Researcher: The target is Peptidase M15, with this sequence: MLNEYSLFYQGAHRVSAHFKIKEFAQKDGRCDKILIDSELVEVLEDVRIHFNAPVIITSGYRTPEYNAKIGGVKNSQHTKGTAADIRVKGVPANKVQQYLKHKYWDRYGIGSYWNFTHIDTREKKARWKK

The starting nanobody is: QVQLVESGGGLAKPGGSLRLSCVATGTLSTIAVMGWYRQAPGKDRELVAEITSEGEIDYADSVKGRFTISRDDAKNAVYLQMSDLKSEDTAVYYCNILLSRVVGGRLKYKHYWGQGTRVTVSS

Co-folded model of the target and the binder:
Amino acid sequence: MLNEYSLFYQGAHRVSAHFKIKEFAQKDGRCDKILIDSELVEVLEDVRIHFNAPVIITSGYRTPEYNAKIGGVKNSQHTKGTAADIRVKGVPANKVQQYLKHKYWDRYGIGSYWNFTHIDTREKKARWKK
Amino acid sequence: QVQLVESGGGLAKPGGSLRLSCVATGTLSTIAVMGWYRQAPGKDRELVAEITSEGEIDYADSVKGRFTISRDDAKNAVYLQMSDLKSEDTAVYYCNILLSRVVGGRLKYKHYWGQGTRVTVSS
Repeated sequence: MLNEYSLFYQGAHRVSAHFKIKEFAQKDGRCDKILIDSELVEVLEDVRIHFNAPVIITSGYRTPEYNAKIGGVKNSQHTKGTAADIRVKGVPANKVQQYLKHKYWDRYGIGSYWNFTHIDTREKKARWKK
Repeated sequence: QVQLVESGGGLAKPGGSLRLSCVATGTLSTIAVMGWYRQAPGKDRELVAEITSEGEIDYADSVKGRFTISRDDAKNAVYLQMSDLKSEDTAVYYCNILLSRVVGGRLKYKHYWGQGTRVTVSS
């Protein structure tokens, strides 16, 4: 379920046991609005618990304007609040990618990058490598 | 359903102490996080303190060293010991819990709020 939050009023509040709302904020800190899909949070909690290590969200929600500015694809799942780019402290990116692709073999968007992982809750399964 | 019952608010002098208590009752799953928020007149609600089931504690900067949070999982209770109270601590204090439950093999989370208890600090 997609939820809207305020960075300035709700940023310190938790959406789950291990994640606060502000961790999903637009990374330039200039947007109060944050969209978060609760299904994405469930996947991130699974990763957090499985690896028993902090999950660092390097990119969460983006406005369409910010997404364009940083070279994101038009209609990126980040602009919908359904995507996160993540690293897991002390865990190589390929291990995180292998886990997600195995556990969620039939669903989600999973992007494999050298030093991070993209995960989103899109309806139609997608896989890519860059 | 879930009910949160707060107690311990009231009037205190600067430098004084109060202890807030909150007990959760009803259909409770795992309580992942328990905490206290406050809302002063003309201000937005802010986190005061929270404590996770794993024992991780977070305090607002304005209350560090003066307030202590604890939880008692046997009683489903959370406490806020407030010491060295200041006029800026005047607010309505709200108990909050974050419940988790397994649905379809996944953890789902929901916040529940108390009705609030007023704390007034005045000379």

Every effect on binding discussed here comes from computed structures, and none from measurement in a laboratory.

What does Leu107→Lys + Tyr109→Leu do to the binder, numbering sequentially along each chain?

Modeller: Predicted affinity decreases sharply. Both changes are in CDR3, where Tyr109 rests against the target's Ser16, Ala17 and Glu45, and Leu107 grazes its Glu42 and Ile49. The variant has no reliable pose. Losing the broad aromatic ring may matter, but the new lysine could also be responsible.

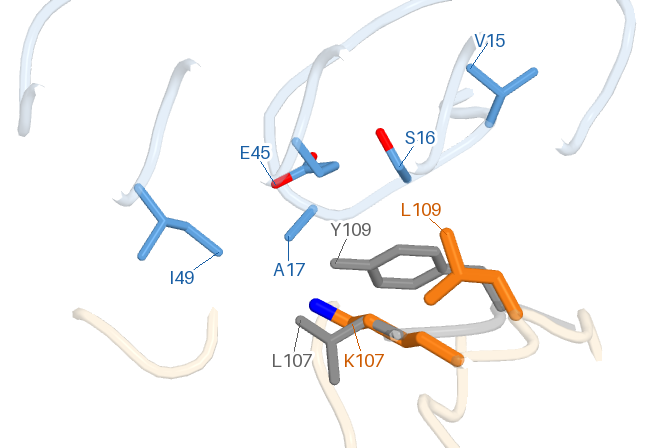
Tyr109→Leu + Leu107→Lys laid onto the earlier pose near target Ser16, Ala17, Glu45 and Ile49, with old side chains gray, new ones orange and target residues blue. These views use one predicted model apiece and draw its polar contacts as dashes; a bond that most other predictions lack is treated as absent in the text.

Researcher: What about Glu50→Trp + Glu54→Thr, in CDR2?

Modeller: That ranks far lower. In the working design, still the starting sequence, Glu50 lies against the target's Arg14 and forms a salt bridge with it, while Glu54 hydrogen-bonds to the target's His18. No dependable pose emerges for the variant. Tryptophan removes a charge and adds bulk, which may crowd the space beside Arg14.

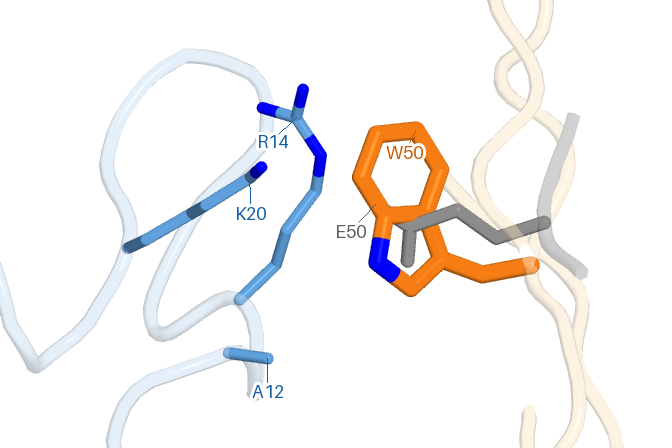
Glu50→Trp with target Ala12, Arg14 and Lys20.

Researcher: How does Asp58→His + Tyr109→Ile fare?

Modeller: It comes out far behind in the prediction, with its placement uncertain. Asp58, in CDR2, pairs with the target's Lys20, and histidine lacks the negative charge for that. Branched isoleucine is also a poor imitation of the flat ring at 109. Either loss could explain the drop.

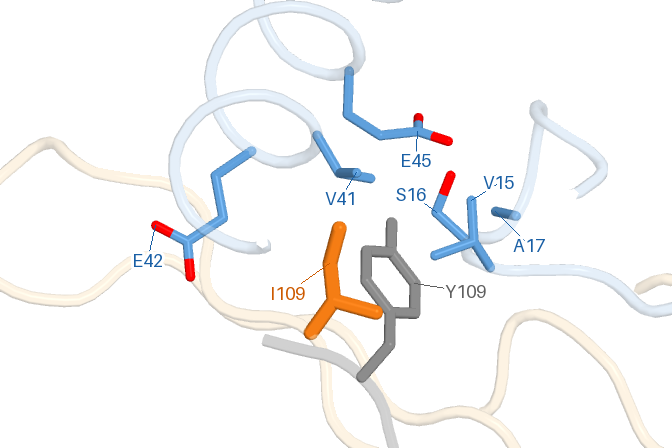
Tyr109→Ile with target Ser16, Ala17, Glu42 and Glu45.

Researcher: And Val102→Arg + Tyr109→Phe, both in CDR3?

Modeller: Predicted affinity increases, and this becomes the working design. Phe109 covers the target's Ser16, Ala17 and Glu45 as tyrosine does, which suggests the ring does the work and the hydroxyl is dispensable. Position 102 has no lasting target contact as either valine or arginine. The contacts don't explain the gain, so neither change can take the credit.

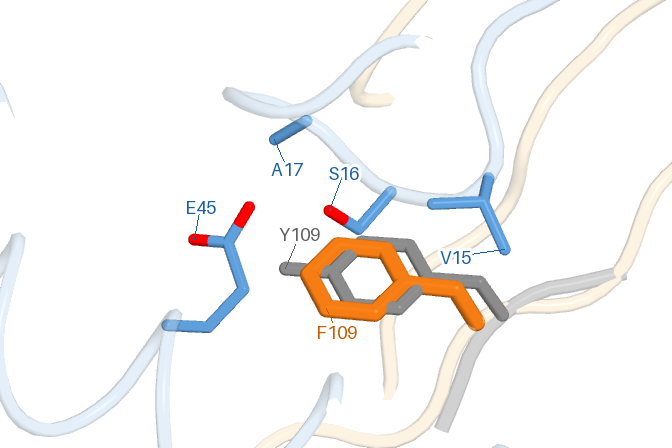
Tyr109→Phe with target Ser16, Ala17 and Glu45.

Researcher: Back in CDR2, what comes of Glu50→Gln + Glu54→Ser?

Modeller: The pair is superior by the score and is carried forward. Gln50 gives up the salt bridge but still leans on the target's Arg14, and it hydrogen-bonds to the backbone of the target's Ala12. Ser54 loses the bond to His18 on the target. Elsewhere, binder Leu47 now meets Ala12, binder Thr52 meets Arg14, and binder Glu56 forms a salt bridge with Arg14. A neutral amide at 50 may let the arginine settle among these other partners.

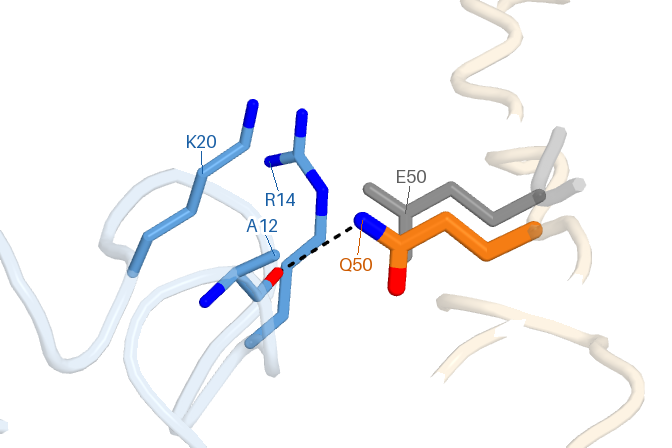
Glu50→Gln with target Ala12, Arg14 and Lys20.

Researcher: What happens with Gln50→Glu + Lys108→Asn?

Modeller: Predicted affinity is much lower, and no trustworthy pose is found. Glutamate lacks the amide with which Gln50 can donate a hydrogen bond to the target's Ala12 backbone. In CDR3, Lys108 lies along the target's Glu42 in a salt bridge, which short, neutral asparagine cannot make. Earlier designs accommodate Glu50, so I suspect the lost lysine contributes.

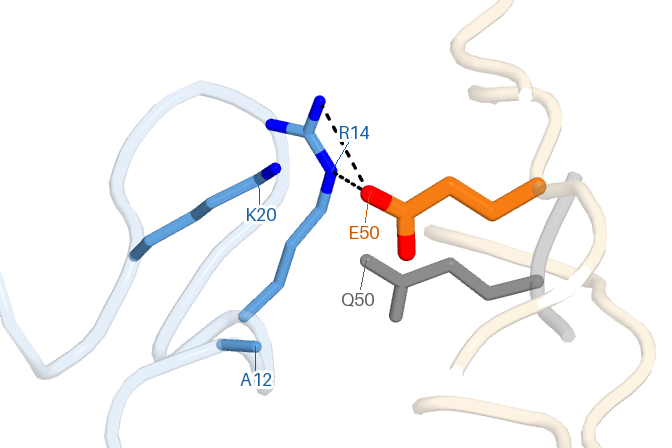
Gln50→Glu with target Ala12, Arg14 and Lys20.

Researcher: Take Thr52→Gln + Asp58→Tyr + Arg106→Asn next.

Modeller: It is far inferior by the score. In the working design's CDR2, Thr52 touches the target's Arg14, and Asp58 pairs with both Arg14 and Lys20. In CDR3, Arg106 forms salt bridges with the target's Glu39 and Glu42, rests on its Tyr104 and hydrogen-bonds to its Tyr108. The variant has no settled pose, plausibly because both loops lose charge pairing at once.

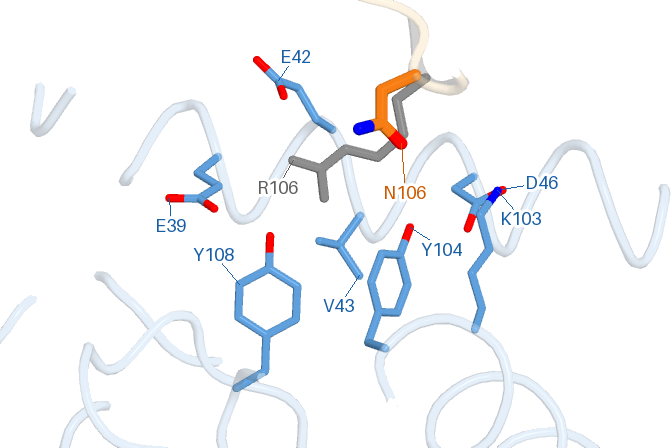
Arg106→Asn laid onto the earlier pose near target Glu39, Glu42, Tyr104 and Tyr108.

Researcher: Where does Leu98→Ile + Arg106→Tyr land?

Modeller: It ranks lower. Ile98, in CDR3, keeps leucine's contact with the target's Ser16. Tyr106 lies against the target's Lys103 and Tyr104, without arginine's salt bridges or hydrogen bond. Binder Leu47 and Gln50 gain contacts with target His13 and the Arg14 backbone, respectively, but binder Phe109 loses target Ala17 and binder His111 loses its bond to that backbone. The ring's packing seems not to repay the missing charge.

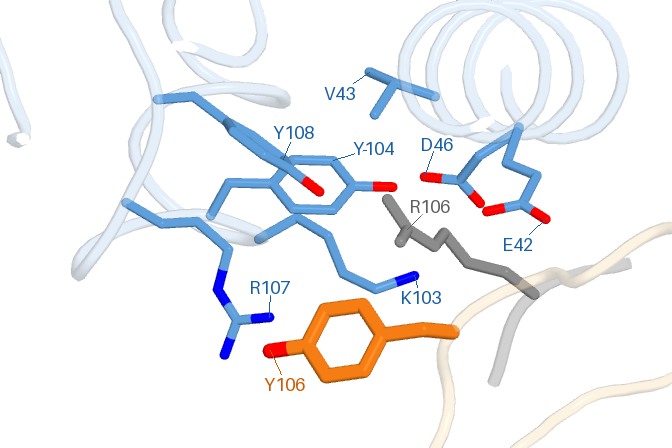
Arg106→Tyr with target Glu42, Lys103, Tyr104 and Tyr108.

Researcher: And Gln50→Trp + Arg106→Tyr?

Modeller: Predicted affinity decreases steeply, with no credible pose. Tyr106 again cannot supply the salt bridges, and tryptophan replaces the amide bonded to the target's Ala12. Since Tyr106 still allows a pose alongside Ile98, bulk at 50 probably adds to the damage.

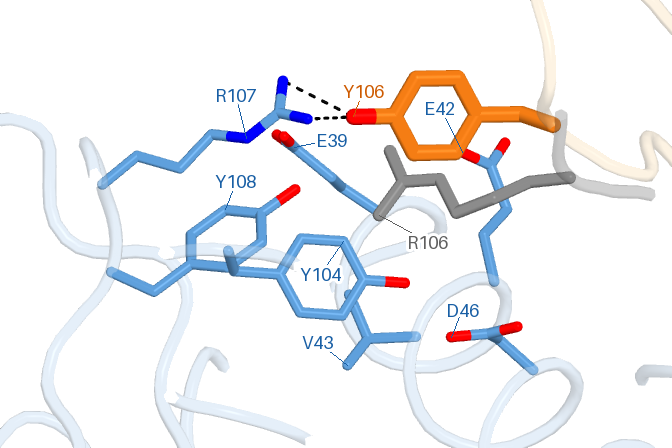
Arg106→Tyr with target Glu39, Glu42, Tyr104 and Tyr108.

Researcher: What does Gln50→Asn + Ser54→Glu + Lys108→Arg give?

Modeller: It comes out ahead in the prediction and becomes the working design. The shorter Asn50 loses the bond to the target's Ala12 and only brushes its Arg14. Glu54 restores the hydrogen bond to the target's His18, and Arg108 keeps lysine's packing and salt bridge with the target's Glu42. The recovered bond may help, but the three changes can't be separated.

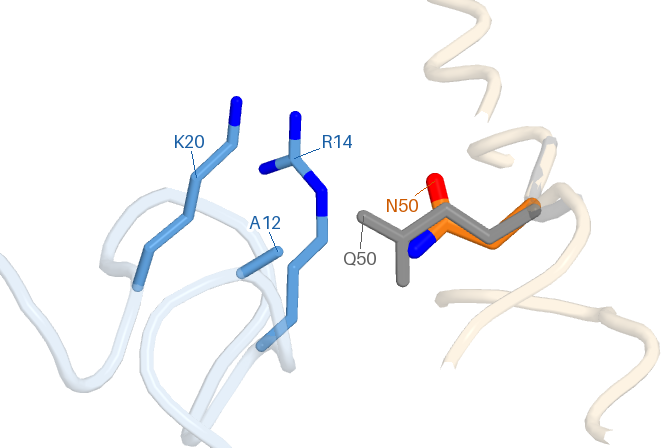
Gln50→Asn with target Ala12, Arg14 and Lys20.

Researcher: How about Asp58→Phe + Leu98→Ala + Arg106→His?

Modeller: That ranks far lower, and the binder adopts a different pose. Phe58 meets the target's Phe8 in place of Arg14 and Lys20, Ala98 leaves the target's Ser16 and skims its Asp32, and His106 holds no stable contact. The lost salt bridges and packing probably help fix the earlier orientation.

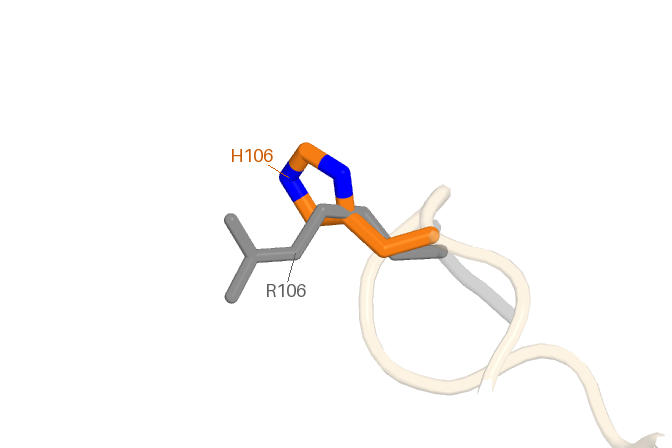
Arg106→His with the old binder laid onto the new pose, and no target residue near enough to draw.

Researcher: What is the result of Asp58→Glu + Arg106→Asn?

Modeller: Predicted affinity is far lower. Glu58 retains the salt bridges to the target's Arg14 and Lys20. Asn106 hydrogen-bonds to the target's Lys103 and Tyr104, but no longer engages its Glu39, Glu42 or Tyr108. That points to the loss of arginine's charge and reach, although the longer acid at 58 may have its own cost.

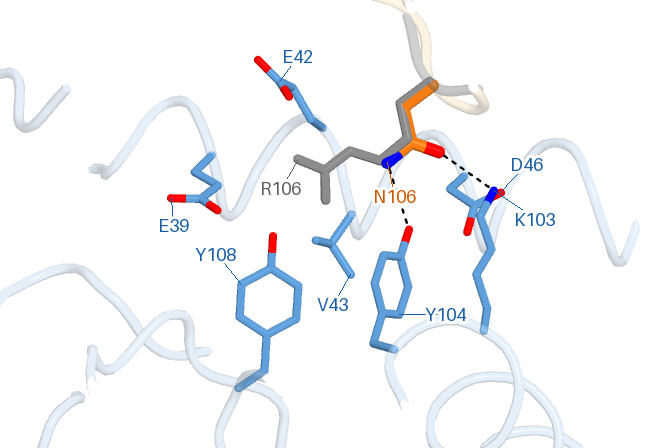
Arg106→Asn with target Glu39, Glu42, Lys103 and Tyr104.

Researcher: And Asn50→Pro + Gly105→Arg?

Modeller: It falls well behind in the prediction, and its pose is unresolved. Asn50 only brushes the target's Arg14, and Gly105, in CDR3, only brushes its Lys103, so lost contacts explain little. Proline may distort the backbone, while arginine restricts a flexible spot and brings positive charge near that lysine.

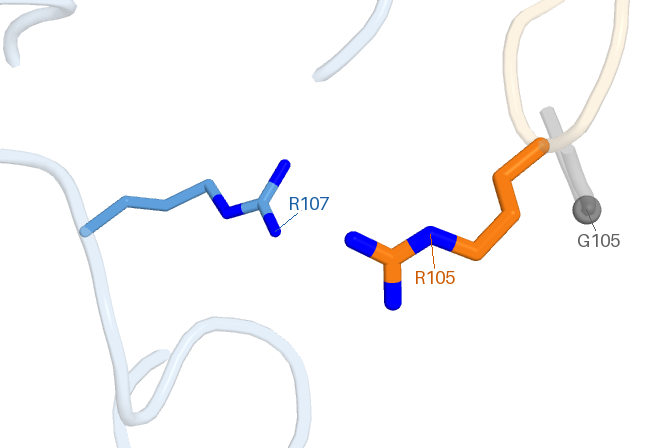
Gly105→Arg with target Arg107.

Researcher: What follows from Ala32→Leu + Thr52→Asn + Asp58→Val?

Modeller: The variant is greatly inferior by the score and cannot be placed reliably. Ala32, in CDR1, just reaches the target's Ala17, so leucine may lack room. Asparagine alters the surface that Thr52 offers the target's Arg14, and valine cannot keep Asp58's salt bridges to that arginine and Lys20. Their shares of the drop are unknown.

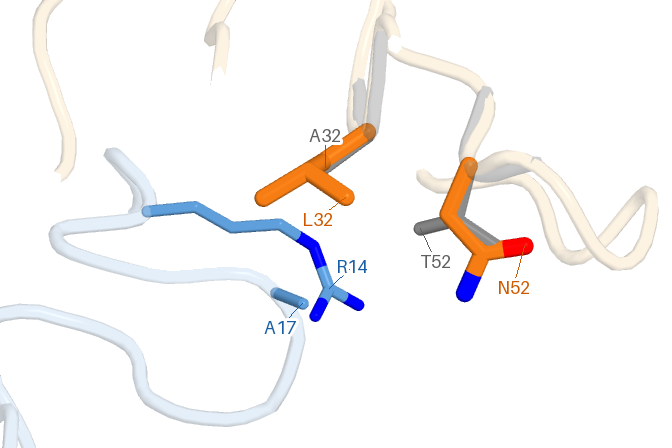
Thr52→Asn + Ala32→Leu laid onto the earlier pose near target Arg14 and Ala17.

Researcher: How does Val33→Ala + Arg108→His compare?

Modeller: Predicted affinity decreases. Val33, in CDR1, supports the target's Arg14, and the smaller alanine loses that contact. His108 still lies against the target's Glu42, but a hydrogen bond replaces the salt bridge. Both are plausible costs.

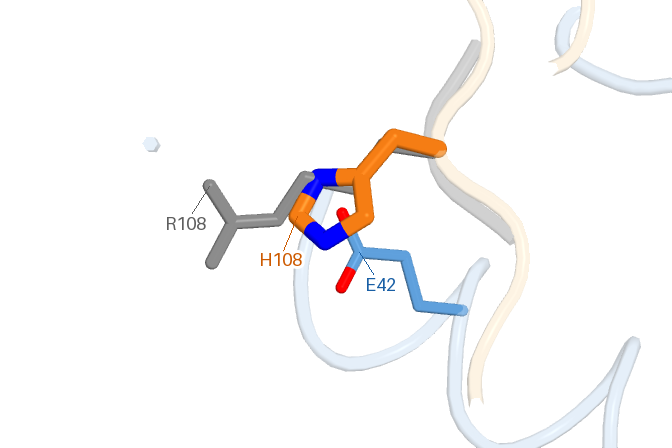
Arg108→His with target Glu42.

Researcher: What about Glu56→Asp + Leu107→Ser?

Modeller: It ranks about level, and the working design stays. Asp56, in CDR2, loses the salt bridge and merely grazes the target's Arg14. Ser107 trades leucine's packing on the target's Ile49 for faint contact with it and Glu42. Both interactions look dispensable here, perhaps in part because binder Asp58 also pairs with Arg14.

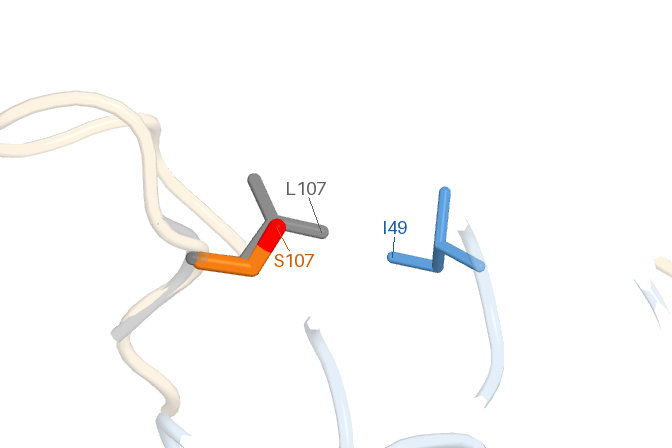
Leu107→Ser with target Ile49.

Researcher: And Asn50→Arg + Leu107→Ser + Phe109→Tyr?

Modeller: Predicted affinity is much lower, with no convincing pose. Ser107 again removes the leucine beside the target's Ile49, and Tyr109 returns a hydroxyl to the ring lying on its Ser16, Ala17 and Glu45. Both are tolerated in other designs, so suspicion falls on Arg50, which puts a long, positive side chain next to the target's Arg14.

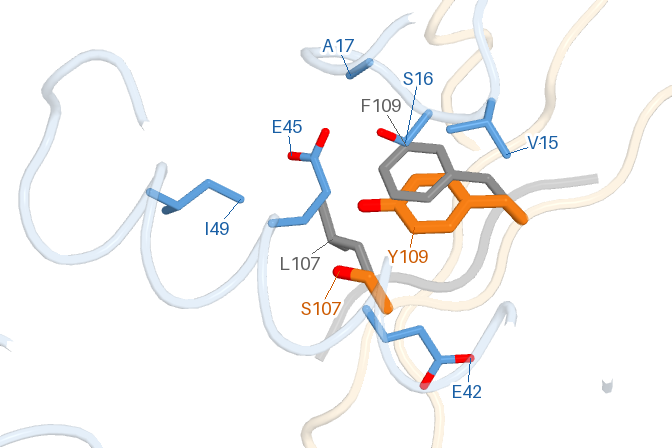
Phe109→Tyr + Leu107→Ser laid onto the earlier pose near target Ser16, Ala17, Glu45 and Ile49.

Researcher: Which design is best overall?

Modeller: The one from round ten, which ranks far higher than the start and has a confidently predicted interface. Its net changes are Glu50→Asn + Val102→Arg + Lys108→Arg + Tyr109→Phe, giving: QVQLVESGGGLAKPGGSLRLSCVATGTLSTIAVMGWYRQAPGKDRELVANITSEGEIDYADSVKGRFTISRDDAKNAVYLQMSDLKSEDTAVYYCNILLSRRVGGRLRFKHYWGQGTRVTVSS

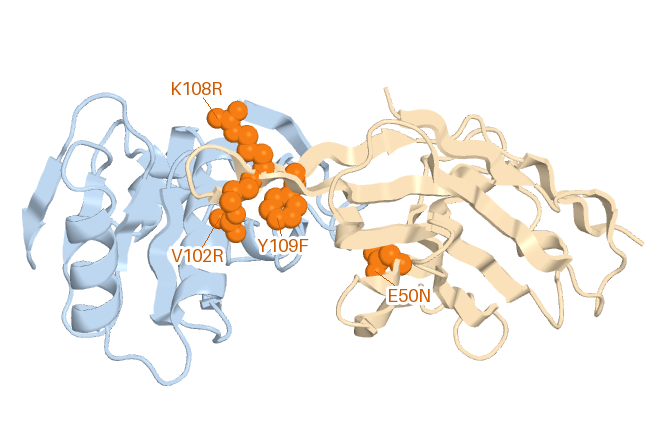
The final complex, with the target pale blue, the binder pale orange and side chains that differ from the start as orange spheres.

Researcher: What does this target want from a binder?

Modeller: The predictions favor complementary charge at two sites, though every round combines changes, so individual roles are inferred. At the target's helical Glu39 and Glu42, they favor long, positive binder side chains: Arg106, and arginine or lysine at 108. At the target's loop residues Arg14 and Lys20, they favor binder Asp58, with Val33 and Thr52 packing against the arginine and a neutral amide at 50.

Between those sites, they favor an aromatic ring at binder 109, phenylalanine in the best design, over target Ser16, Ala17 and Glu45, with binder Leu98 also against Ser16. Binder Glu54 bonds to target His18 and binder His111 to the Arg14 backbone, while framework Tyr37, Asp44 and Leu47 meet target His13, Tyr9 and Ala12, respectively. Binder positions 54, 56 and 107 appear more forgiving.

The predictions argue against removing the charge at binder 58, 106 or 108, putting leucine or isoleucine at 109, and placing tryptophan, proline or arginine at 50.